Biochemist: Which surface does this minibinder cover on its target, a 2Fe-2S iron-sulfur cluster-binding protein from Hydrogenophaga?

The target sequence: MSDITIPTIALTVQPGDRVFDAESGLTLLEALRRAGVLTHACDGGAGCTDACHVFVTEGRKSLSKTTREENERLDAIVGVGAKSRLACRAVLGDQPVTVEMPSFA

The starting binder: SAEPYKLFRRILRKLIKLRKSKSFEELKERLLEIVEKNPKKRKIMMKQFEDYFNFEYDEDEIANLAIGEEVTEESVKKSIEEFEKLINQ

This is the structural model for those sequences.
């Protein structure tokens, strides 16, 4: 009955169809770390690597907008596509999100 | 290396910004003809093409696509020519 709880959304991670509760306002990286899906260190700055690269397959419109700077950094990553985001820069909004972790052959 | 894929993605982003231009379909078709002639890269490049062209962009997203480059029909033609030379090396 409390009206002062932090809203959560369903964060679905592919492959494996795993679903987690994620707090609105977190970066996608922090949400994925809390879920145990990602473990690398990144503060969104100089240390950002391919490990932050995810594909957002559902709910992208609720995420913070992709900036020109993010697109420039994505452009250097092998396998990037239209759905690509850097998890450290994508801030969760109020709608469910599905991400697909990049595969390595 | 990654250089032909990077140039290819840049061309795709430029084409999306020119999607309403008179030359869009001609330039798109020319790009795809080049890709179809390269069996080693065709599978990956066609997947990237479909990924970009099936994606529903809004205007803010389109504004952020082309990274510091002039986007005109002529600049896309030049990029496609550069891409053709690069992919056929």
């Amino acid at each position: 009955m409390s009206d002062i709880t932090i809203p959560t959304i369903a964060l679905t991670v592919q492959p494996g169809d795993r679903v987690f509760d994620a707090e609105s306002g977190l970066t996608l990286l922090e949400a994925l770390r809390r879920a145990g899906v990602l473990t690398h260190a990144c503060d969104g700055g100089a240390g950002c690597t391919d490990a932050c690269h995810v594909f957002v397959t559902e709910g992208r419109k609720s995420l913070s907008k992709t900036t020109r700077e993010e697109n420039e950094r994505l452009d250097a990553i092998v396998g990037v596509g239209a759905k690509s985001r850097l998890a450290c820069r994508a801030v969760l909004g109020d709608q469910p999100v599905t991400v697909e972790m990049p595969s390595f052959a | 290396s990654a250089e032909p894929y990077k140039l290819f993605r840049r061309i795709l982003r430029k084409l999306i910004k020119l999607r309403k231009s008179k030359s869009f379909e001609e330039l798109k078709e020319r790009l795809l003809e080049i890709v179809e002639k390269n069996p080693k890269k065709r599978k990956i490049m066609m997947k990237q093409f479909e990924d970009y062209f099936n994606f529903e962009y809004d205007e803010d997203e389109i504004a952020n696509l082309a990274i510091g480059e002039e986007v005109t029909e002529e600049s896309v033609k030049k990029s496609i020519e550069e891409f053709e030379k690069l992919i056929n090396q």

Structural biologist: Binder helix 1 meets the target's acidic Asp75, helix 3 lies along the loop around target Ala82, and the following loop and helix 4 face a basic patch of target Arg60, Lys61 and Lys65. All structures and binding effects here are predictions, so experiments might disagree.

Biochemist: What happens with phenylalanine in place of Tyr52 and asparagine in place of Asp58 in the binder?

Structural biologist: Tyr52 rests on target Gly81 and Ala82, and Asp58 forms a salt bridge with target Lys61. Predicted binding is weaker. Phenylalanine keeps the packing while asparagine only grazes Lys61, so the lost charge may matter. The parent sequence, our best so far, changes only when a trial improves on it.

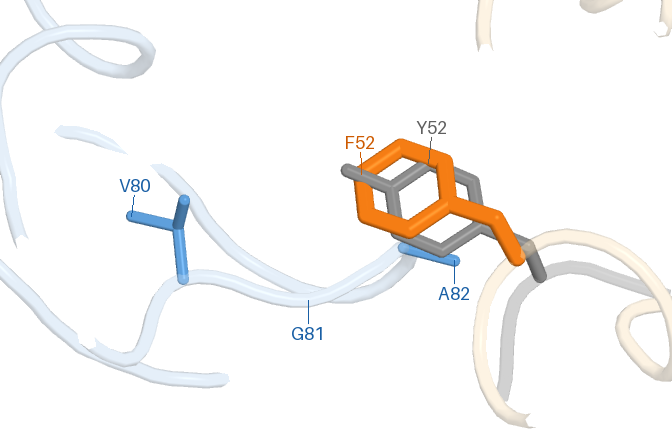
Phenylalanine (new, orange) in place of Tyr52 (old, gray), beside target Val80, Gly81 and Ala82 (blue). The close-ups each come from a single predicted structure, whose polar contacts are dashed; the text follows the consensus of the predictions, so the two can differ.

Biochemist: And valine in place of Phe55, with tryptophan in place of Glu61?

Structural biologist: Binder Phe55 lies against target Arg60, Ala82 and Lys83, while Glu61 bridges to target Arg60 and Lys61. The pair underperforms in silico. No reliable binding arrangement emerges, perhaps because packing and charge pairing both suffer.

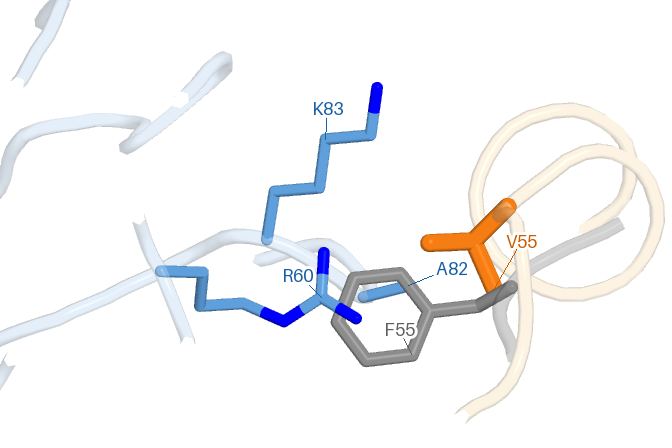
Valine in place of Phe55, near target Arg60, Ala82 and Lys83.

Biochemist: What about histidine in place of Tyr57 and arginine in place of Glu61?

Structural biologist: Tyr57 skims target Arg60 and Ala82, and Glu61 pairs with the basic patch. Predicted binding is far weaker. The binder's placement is uncertain, but the patch would plausibly repel arginine.

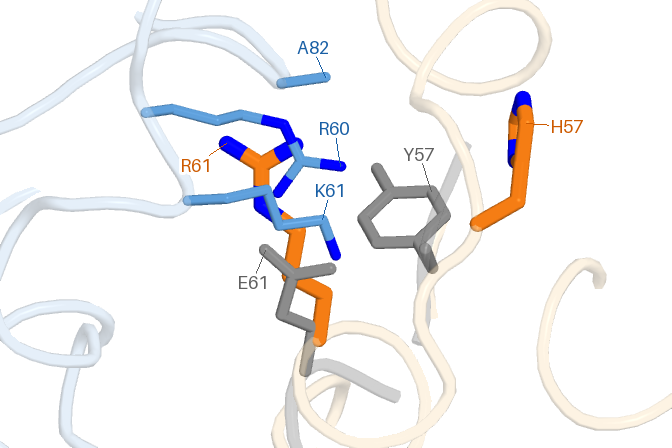
Arginine in place of Glu61 and histidine in place of Tyr57, overlaid on the earlier pose with target Arg60, Lys61 and Ala82.

Biochemist: And asparagine in place of Tyr57, alone?

Structural biologist: Despite tyrosine's marginal contact, this is predicted to diminish binding. Asparagine finds no lasting partner, and binder Glu56 and Asp60 lose their bonds to target Arg60 and Lys65. The ring may support the binder's loop.

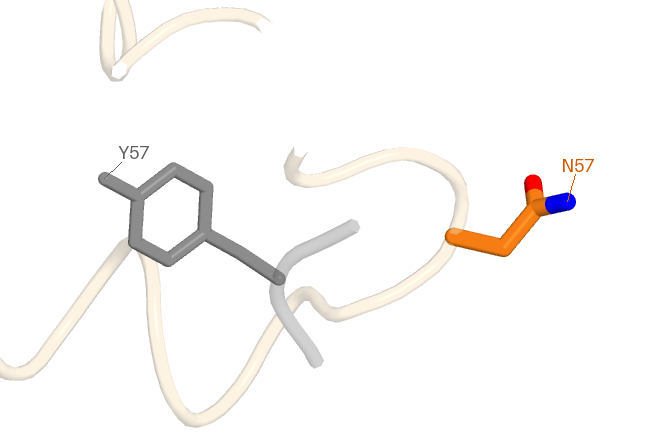
Asparagine in place of Tyr57, with the old binder overlaid on the new pose.

Biochemist: How about glutamine in place of Glu56 and serine in place of Asp58?

Structural biologist: Glu56 hydrogen-bonds through its backbone to target Arg60, and Asp58 pairs with target Lys61. This trial underperforms in silico. The backbone bond survives, but serine loses hold of Lys61, a possible cause.

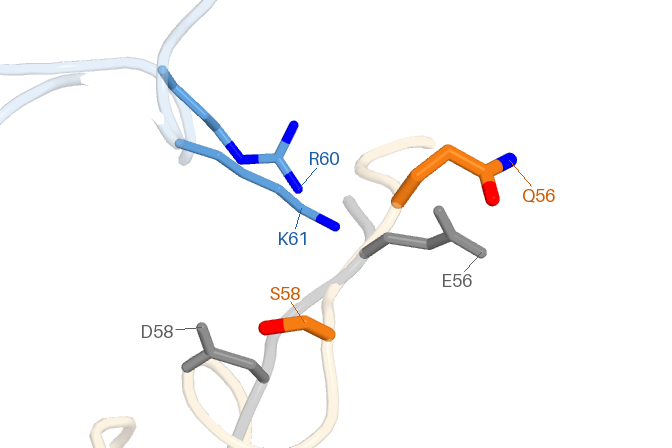
Glutamine in place of Glu56 and serine in place of Asp58, near target Arg60 and Lys61.

Biochemist: And glutamate in place of Asp58, with glutamine in place of Glu61?

Structural biologist: Both original acids bridge to the basic patch. Predicted binding is weaker, with no dependable pose. An acid at binder position 58 apparently cannot cover for a neutral 61.

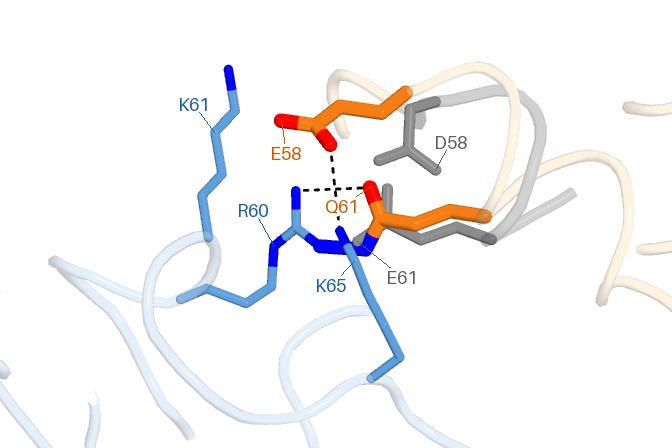
Glutamate in place of Asp58 and glutamine in place of Glu61, near target Arg60, Lys61 and Lys65.

Biochemist: What if glutamine in place of Glu61 comes with tyrosine in place of Glu56?

Structural biologist: Both glutamates engage target Arg60, and Glu61 also holds target Lys61. The combination is predicted to diminish binding sharply. Its geometry is unresolved, though removing two acids probably reduces attraction to the patch.

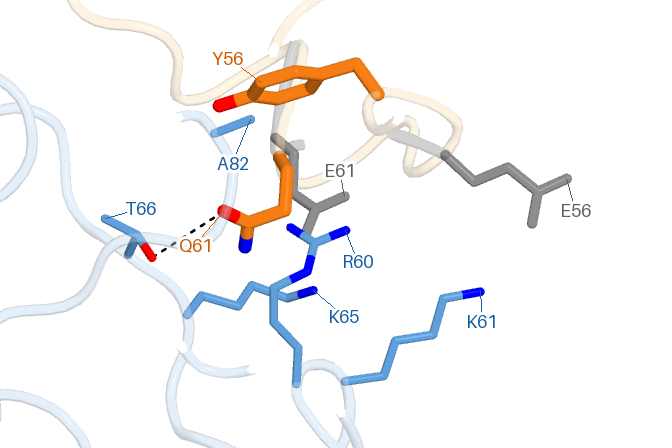
Glutamine in place of Glu61 and tyrosine in place of Glu56, near target Arg60, Lys61 and Lys65.

Biochemist: And lysine in place of Glu61, with phenylalanine in place of Asn64?

Structural biologist: Alongside Glu61's salt bridges, Asn64 hydrogen-bonds to target Thr66 and Asn71. Predicted binding is much weaker. The binder cannot be placed reliably, and charge reversal is again a suspect.

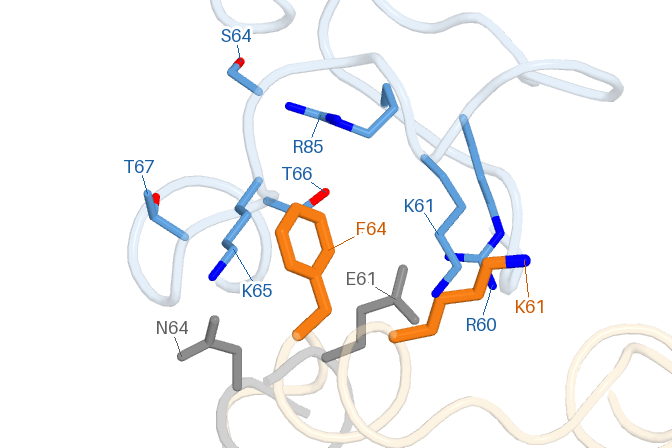
Lysine in place of Glu61 and phenylalanine in place of Asn64, overlaid on the earlier pose with target Arg60, Lys61 and Thr66.

Biochemist: What about aspartate in place of Glu56 and serine in place of Asn64?

Structural biologist: Glu56 bonds to target Arg60, and Asn64 to target Thr66 and Asn71. Predicted binding is about the same, so the parent sequence stays. Aspartate's backbone bonds to target Lys61 instead, while serine keeps both partners and touches target Thr67. Similar polar chemistry seems tolerated.

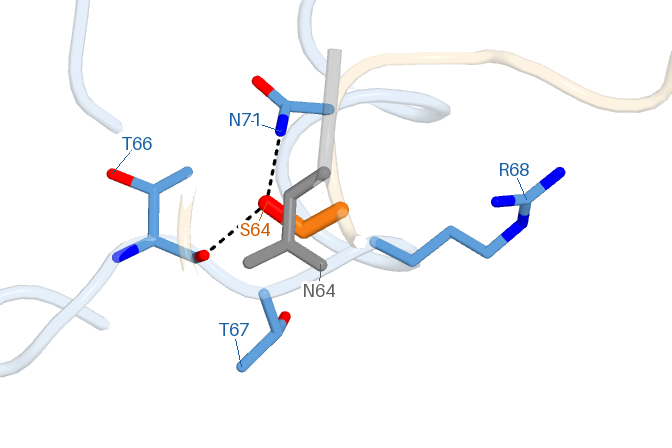
Serine in place of Asn64, near target Thr66, Thr67 and Asn71.

Biochemist: And isoleucine in place of Glu56, with serine in place of Asp60?

Structural biologist: Glu56 has that backbone bond, and binder Asp60 bridges to target Lys65. The variant underperforms in silico. Isoleucine keeps the bond, but serine loses Lys65, and the reduced negative charge may be responsible.

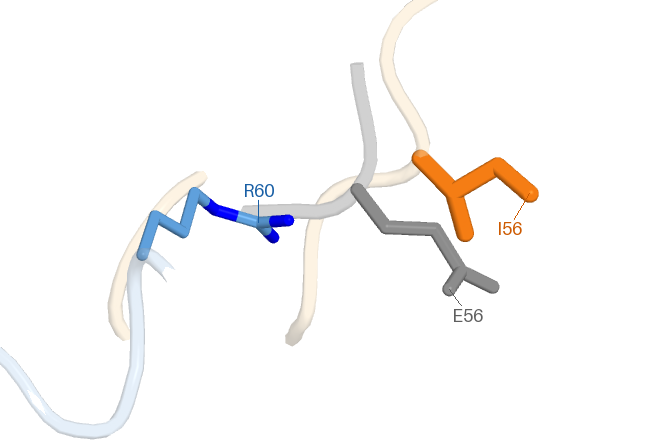
Isoleucine in place of Glu56, near target Arg60.

Biochemist: How about glutamate in place of Arg13 and serine in place of Asp58?

Structural biologist: These residues form salt bridges with target Asp75 and Lys61, respectively. Predicted binding is stronger, and both substitutions enter the parent sequence. Glutamate has no stable contact and serine only brushes Lys61, but the binder shifts. Its Ala2 meets target Ala76, and its Tyr5 and Ile44 meet target Val78, while the bridge to target Lys65 disappears. New nonpolar packing may outweigh the lost bridges, though neither substitution is tested alone.

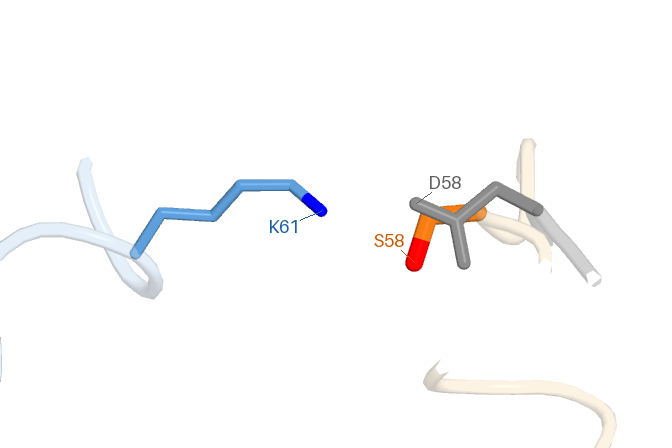
Serine in place of Asp58, near target Lys61, with the old binder overlaid on the new pose.

Biochemist: And lysine in place of Arg9, with tryptophan in place of Glu61?

Structural biologist: Arg9 bridges to target Asp75 and leans on target Val80, while Glu61 now pairs with target Arg60. This is predicted to diminish binding. Lysine keeps both contacts, but tryptophan trades a salt bridge for contact with target Ala82, the likelier cost.

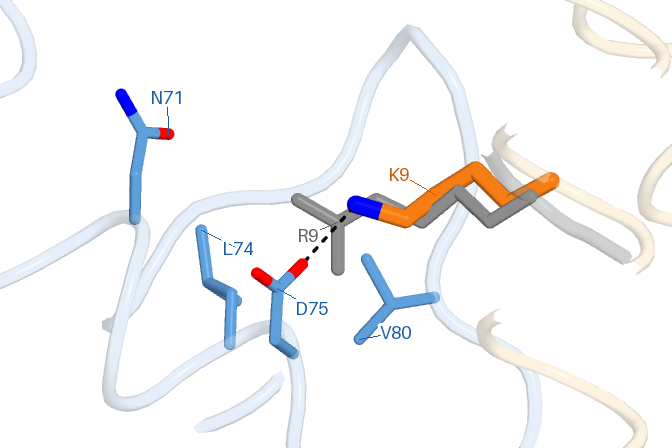
Lysine in place of Arg9, near target Asp75 and Val80.

Biochemist: What does leucine in place of Arg9 do?

Structural biologist: Arginine serves both target Asp75 and Val80, and with leucine predicted binding is far weaker. No convincing pose remains, probably because leucine offers neither the charge nor the reach.

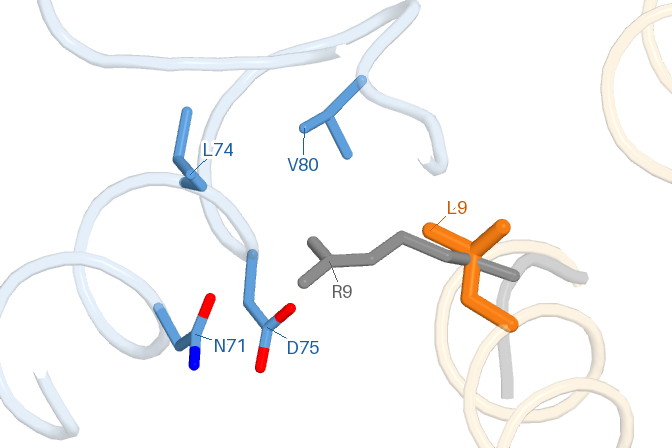
Leucine in place of Arg9, near target Asp75 and Val80.

Biochemist: And isoleucine in place of Arg9, with glutamate in place of Ile44?

Structural biologist: Arg9 holds target Asp75, while Ile44 sits against target Val78 and Phe104. This trial underperforms badly in silico. The arrangement is uncertain, but losing a salt bridge and putting charge against nonpolar residues could both hurt.

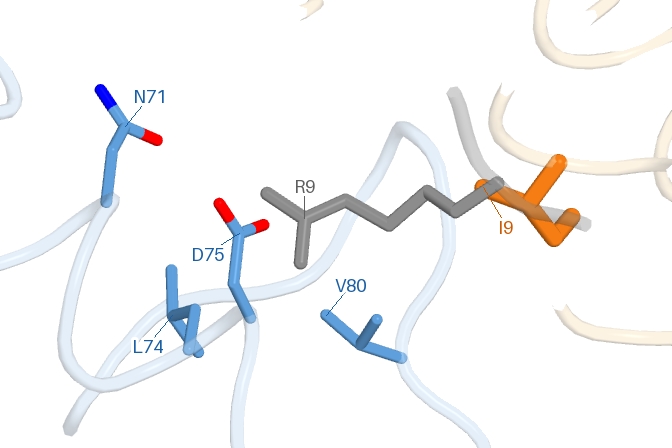
Isoleucine in place of Arg9, near target Asp75 and Val80.

Biochemist: What about isoleucine in place of Asn54 and aspartate in place of Glu56?

Structural biologist: Asn54 just reaches target Lys83, and Glu56's backbone bonds to target Arg60. Predicted binding is weaker. Aspartate keeps that bond and isoleucine has no consistent partner, so the contacts explain little.

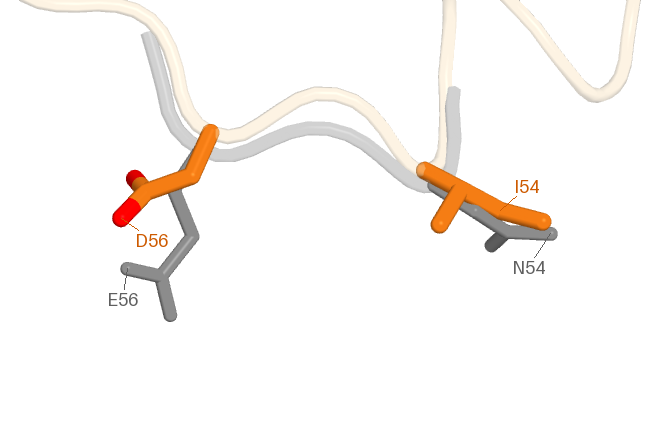
Isoleucine in place of Asn54 and aspartate in place of Glu56.

Biochemist: And tyrosine in place of Phe55?

Structural biologist: The binder's ring now rests on target Arg60 and Lys83. Predicted binding is essentially unchanged, and phenylalanine stays. Tyrosine touches only Lys83, and binder Glu56 and Glu61 lose their bonds to Arg60. Why that costs so little is unclear.

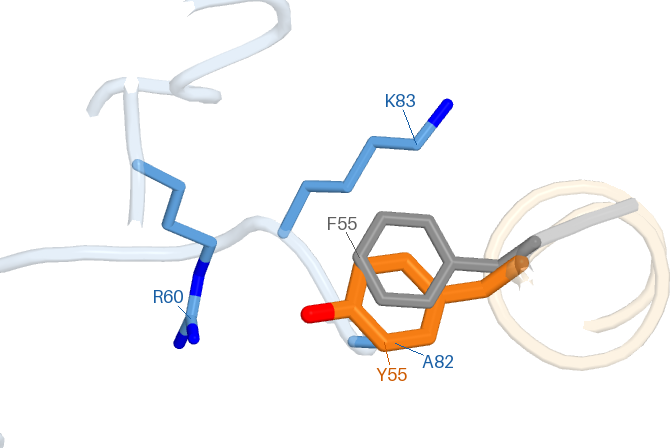
Tyrosine in place of Phe55, near target Arg60, Ala82 and Lys83.

Biochemist: How about phenylalanine in place of Tyr5 and threonine in place of Asn54?

Structural biologist: Tyr5 covers target Val78, and Asn54 grazes target Lys83. The pair is predicted to diminish binding greatly. Phenylalanine still covers Val78 and threonine makes no lasting contact, which leaves so large a drop unexplained.

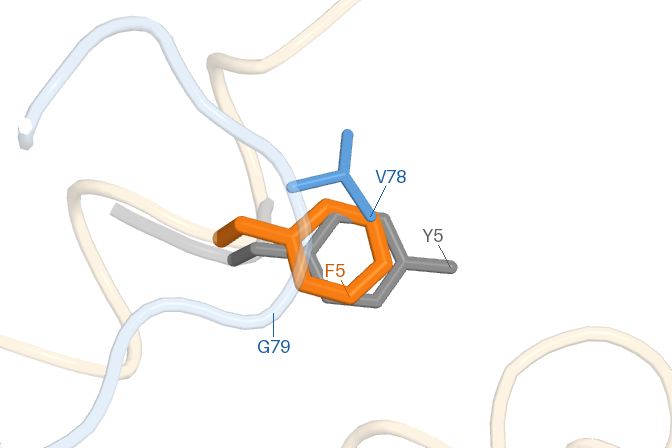
Phenylalanine in place of Tyr5, near target Val78 and Gly79.

Biochemist: And leucine in place of Phe55?

Structural biologist: Replacing the ring that touches target Arg60 and Lys83 with leucine is predicted to boost binding, and the parent sequence takes it up. Leucine keeps both contacts and adds target Ala82, while binder Asp51 gains a salt bridge to Lys83. Some packing on the target loop is lost elsewhere, but the smaller side chain may fit better.

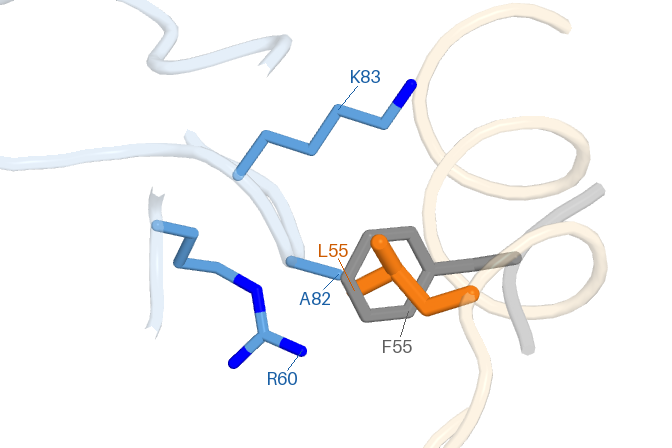
Leucine in place of Phe55, near target Arg60, Ala82 and Lys83.

Biochemist: What about leucine in place of Lys6 and asparagine in place of Glu33?

Structural biologist: Lys6 lies against target Asp75, while Glu33, in helix 2, has no regular target partner. The variant outperforms the parent sequence in silico, and both substitutions are kept. Leucine still touches Asp75 and asparagine stays unengaged, so the contacts reveal no cause.

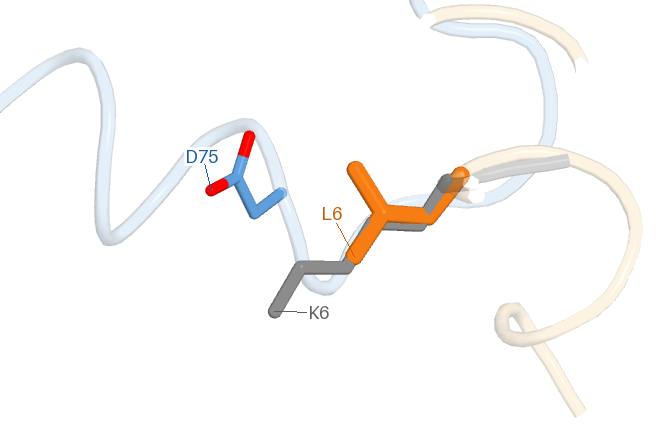
Leucine in place of Lys6, near target Asp75.

Biochemist: Which design is best overall?

Structural biologist: That one, carrying Leu6, Glu13, Asn33, Leu55 and Ser58. Its predicted binding is far stronger than the starting binder's, and its interface is modelled with confidence.

Its sequence: SAEPYLLFRRILEKLIKLRKSKSFEELKERLLNIVEKNPKKRKIMMKQFEDYFNLEYSEDEIANLAIGEEVTEESVKKSIEEFEKLINQ

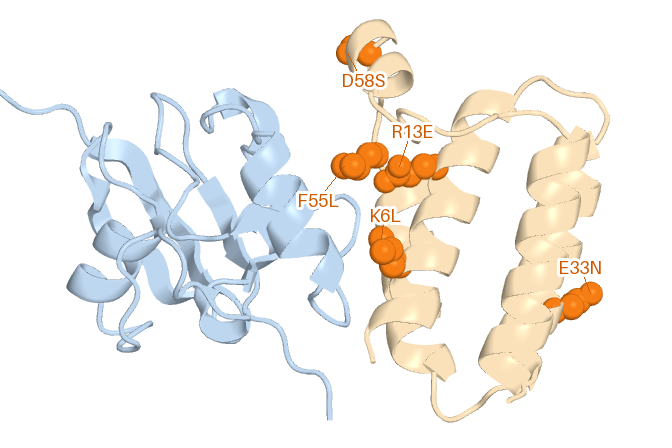
The whole final complex, with the target pale blue, the binder pale orange and the substituted side chains as orange spheres.

Biochemist: So what does this target want from a binder?

Structural biologist: The predictions favor complementary charges: binder Arg9 and Arg10 at target Asp75, and binder Glu61 at target Arg60 and Lys61. Binder Lys47 and Asp51 add modelled bridges to target Glu100 and Lys83. They also favor nonpolar packing, with binder Tyr5 on target Val78, Ile44 on target Phe104, Tyr52 on target Gly81 and Ala82, and leucine rather than an aromatic ring at binder position 55.

They argue against leucine at binder position 9 and asparagine at 57. Every trial that removes Glu61 or Asn54, or puts charge at 44, also underperforms in silico, though always with a second substitution. Not every salt bridge needs keeping, since the best design does without those from binder positions 13, 58 and 60.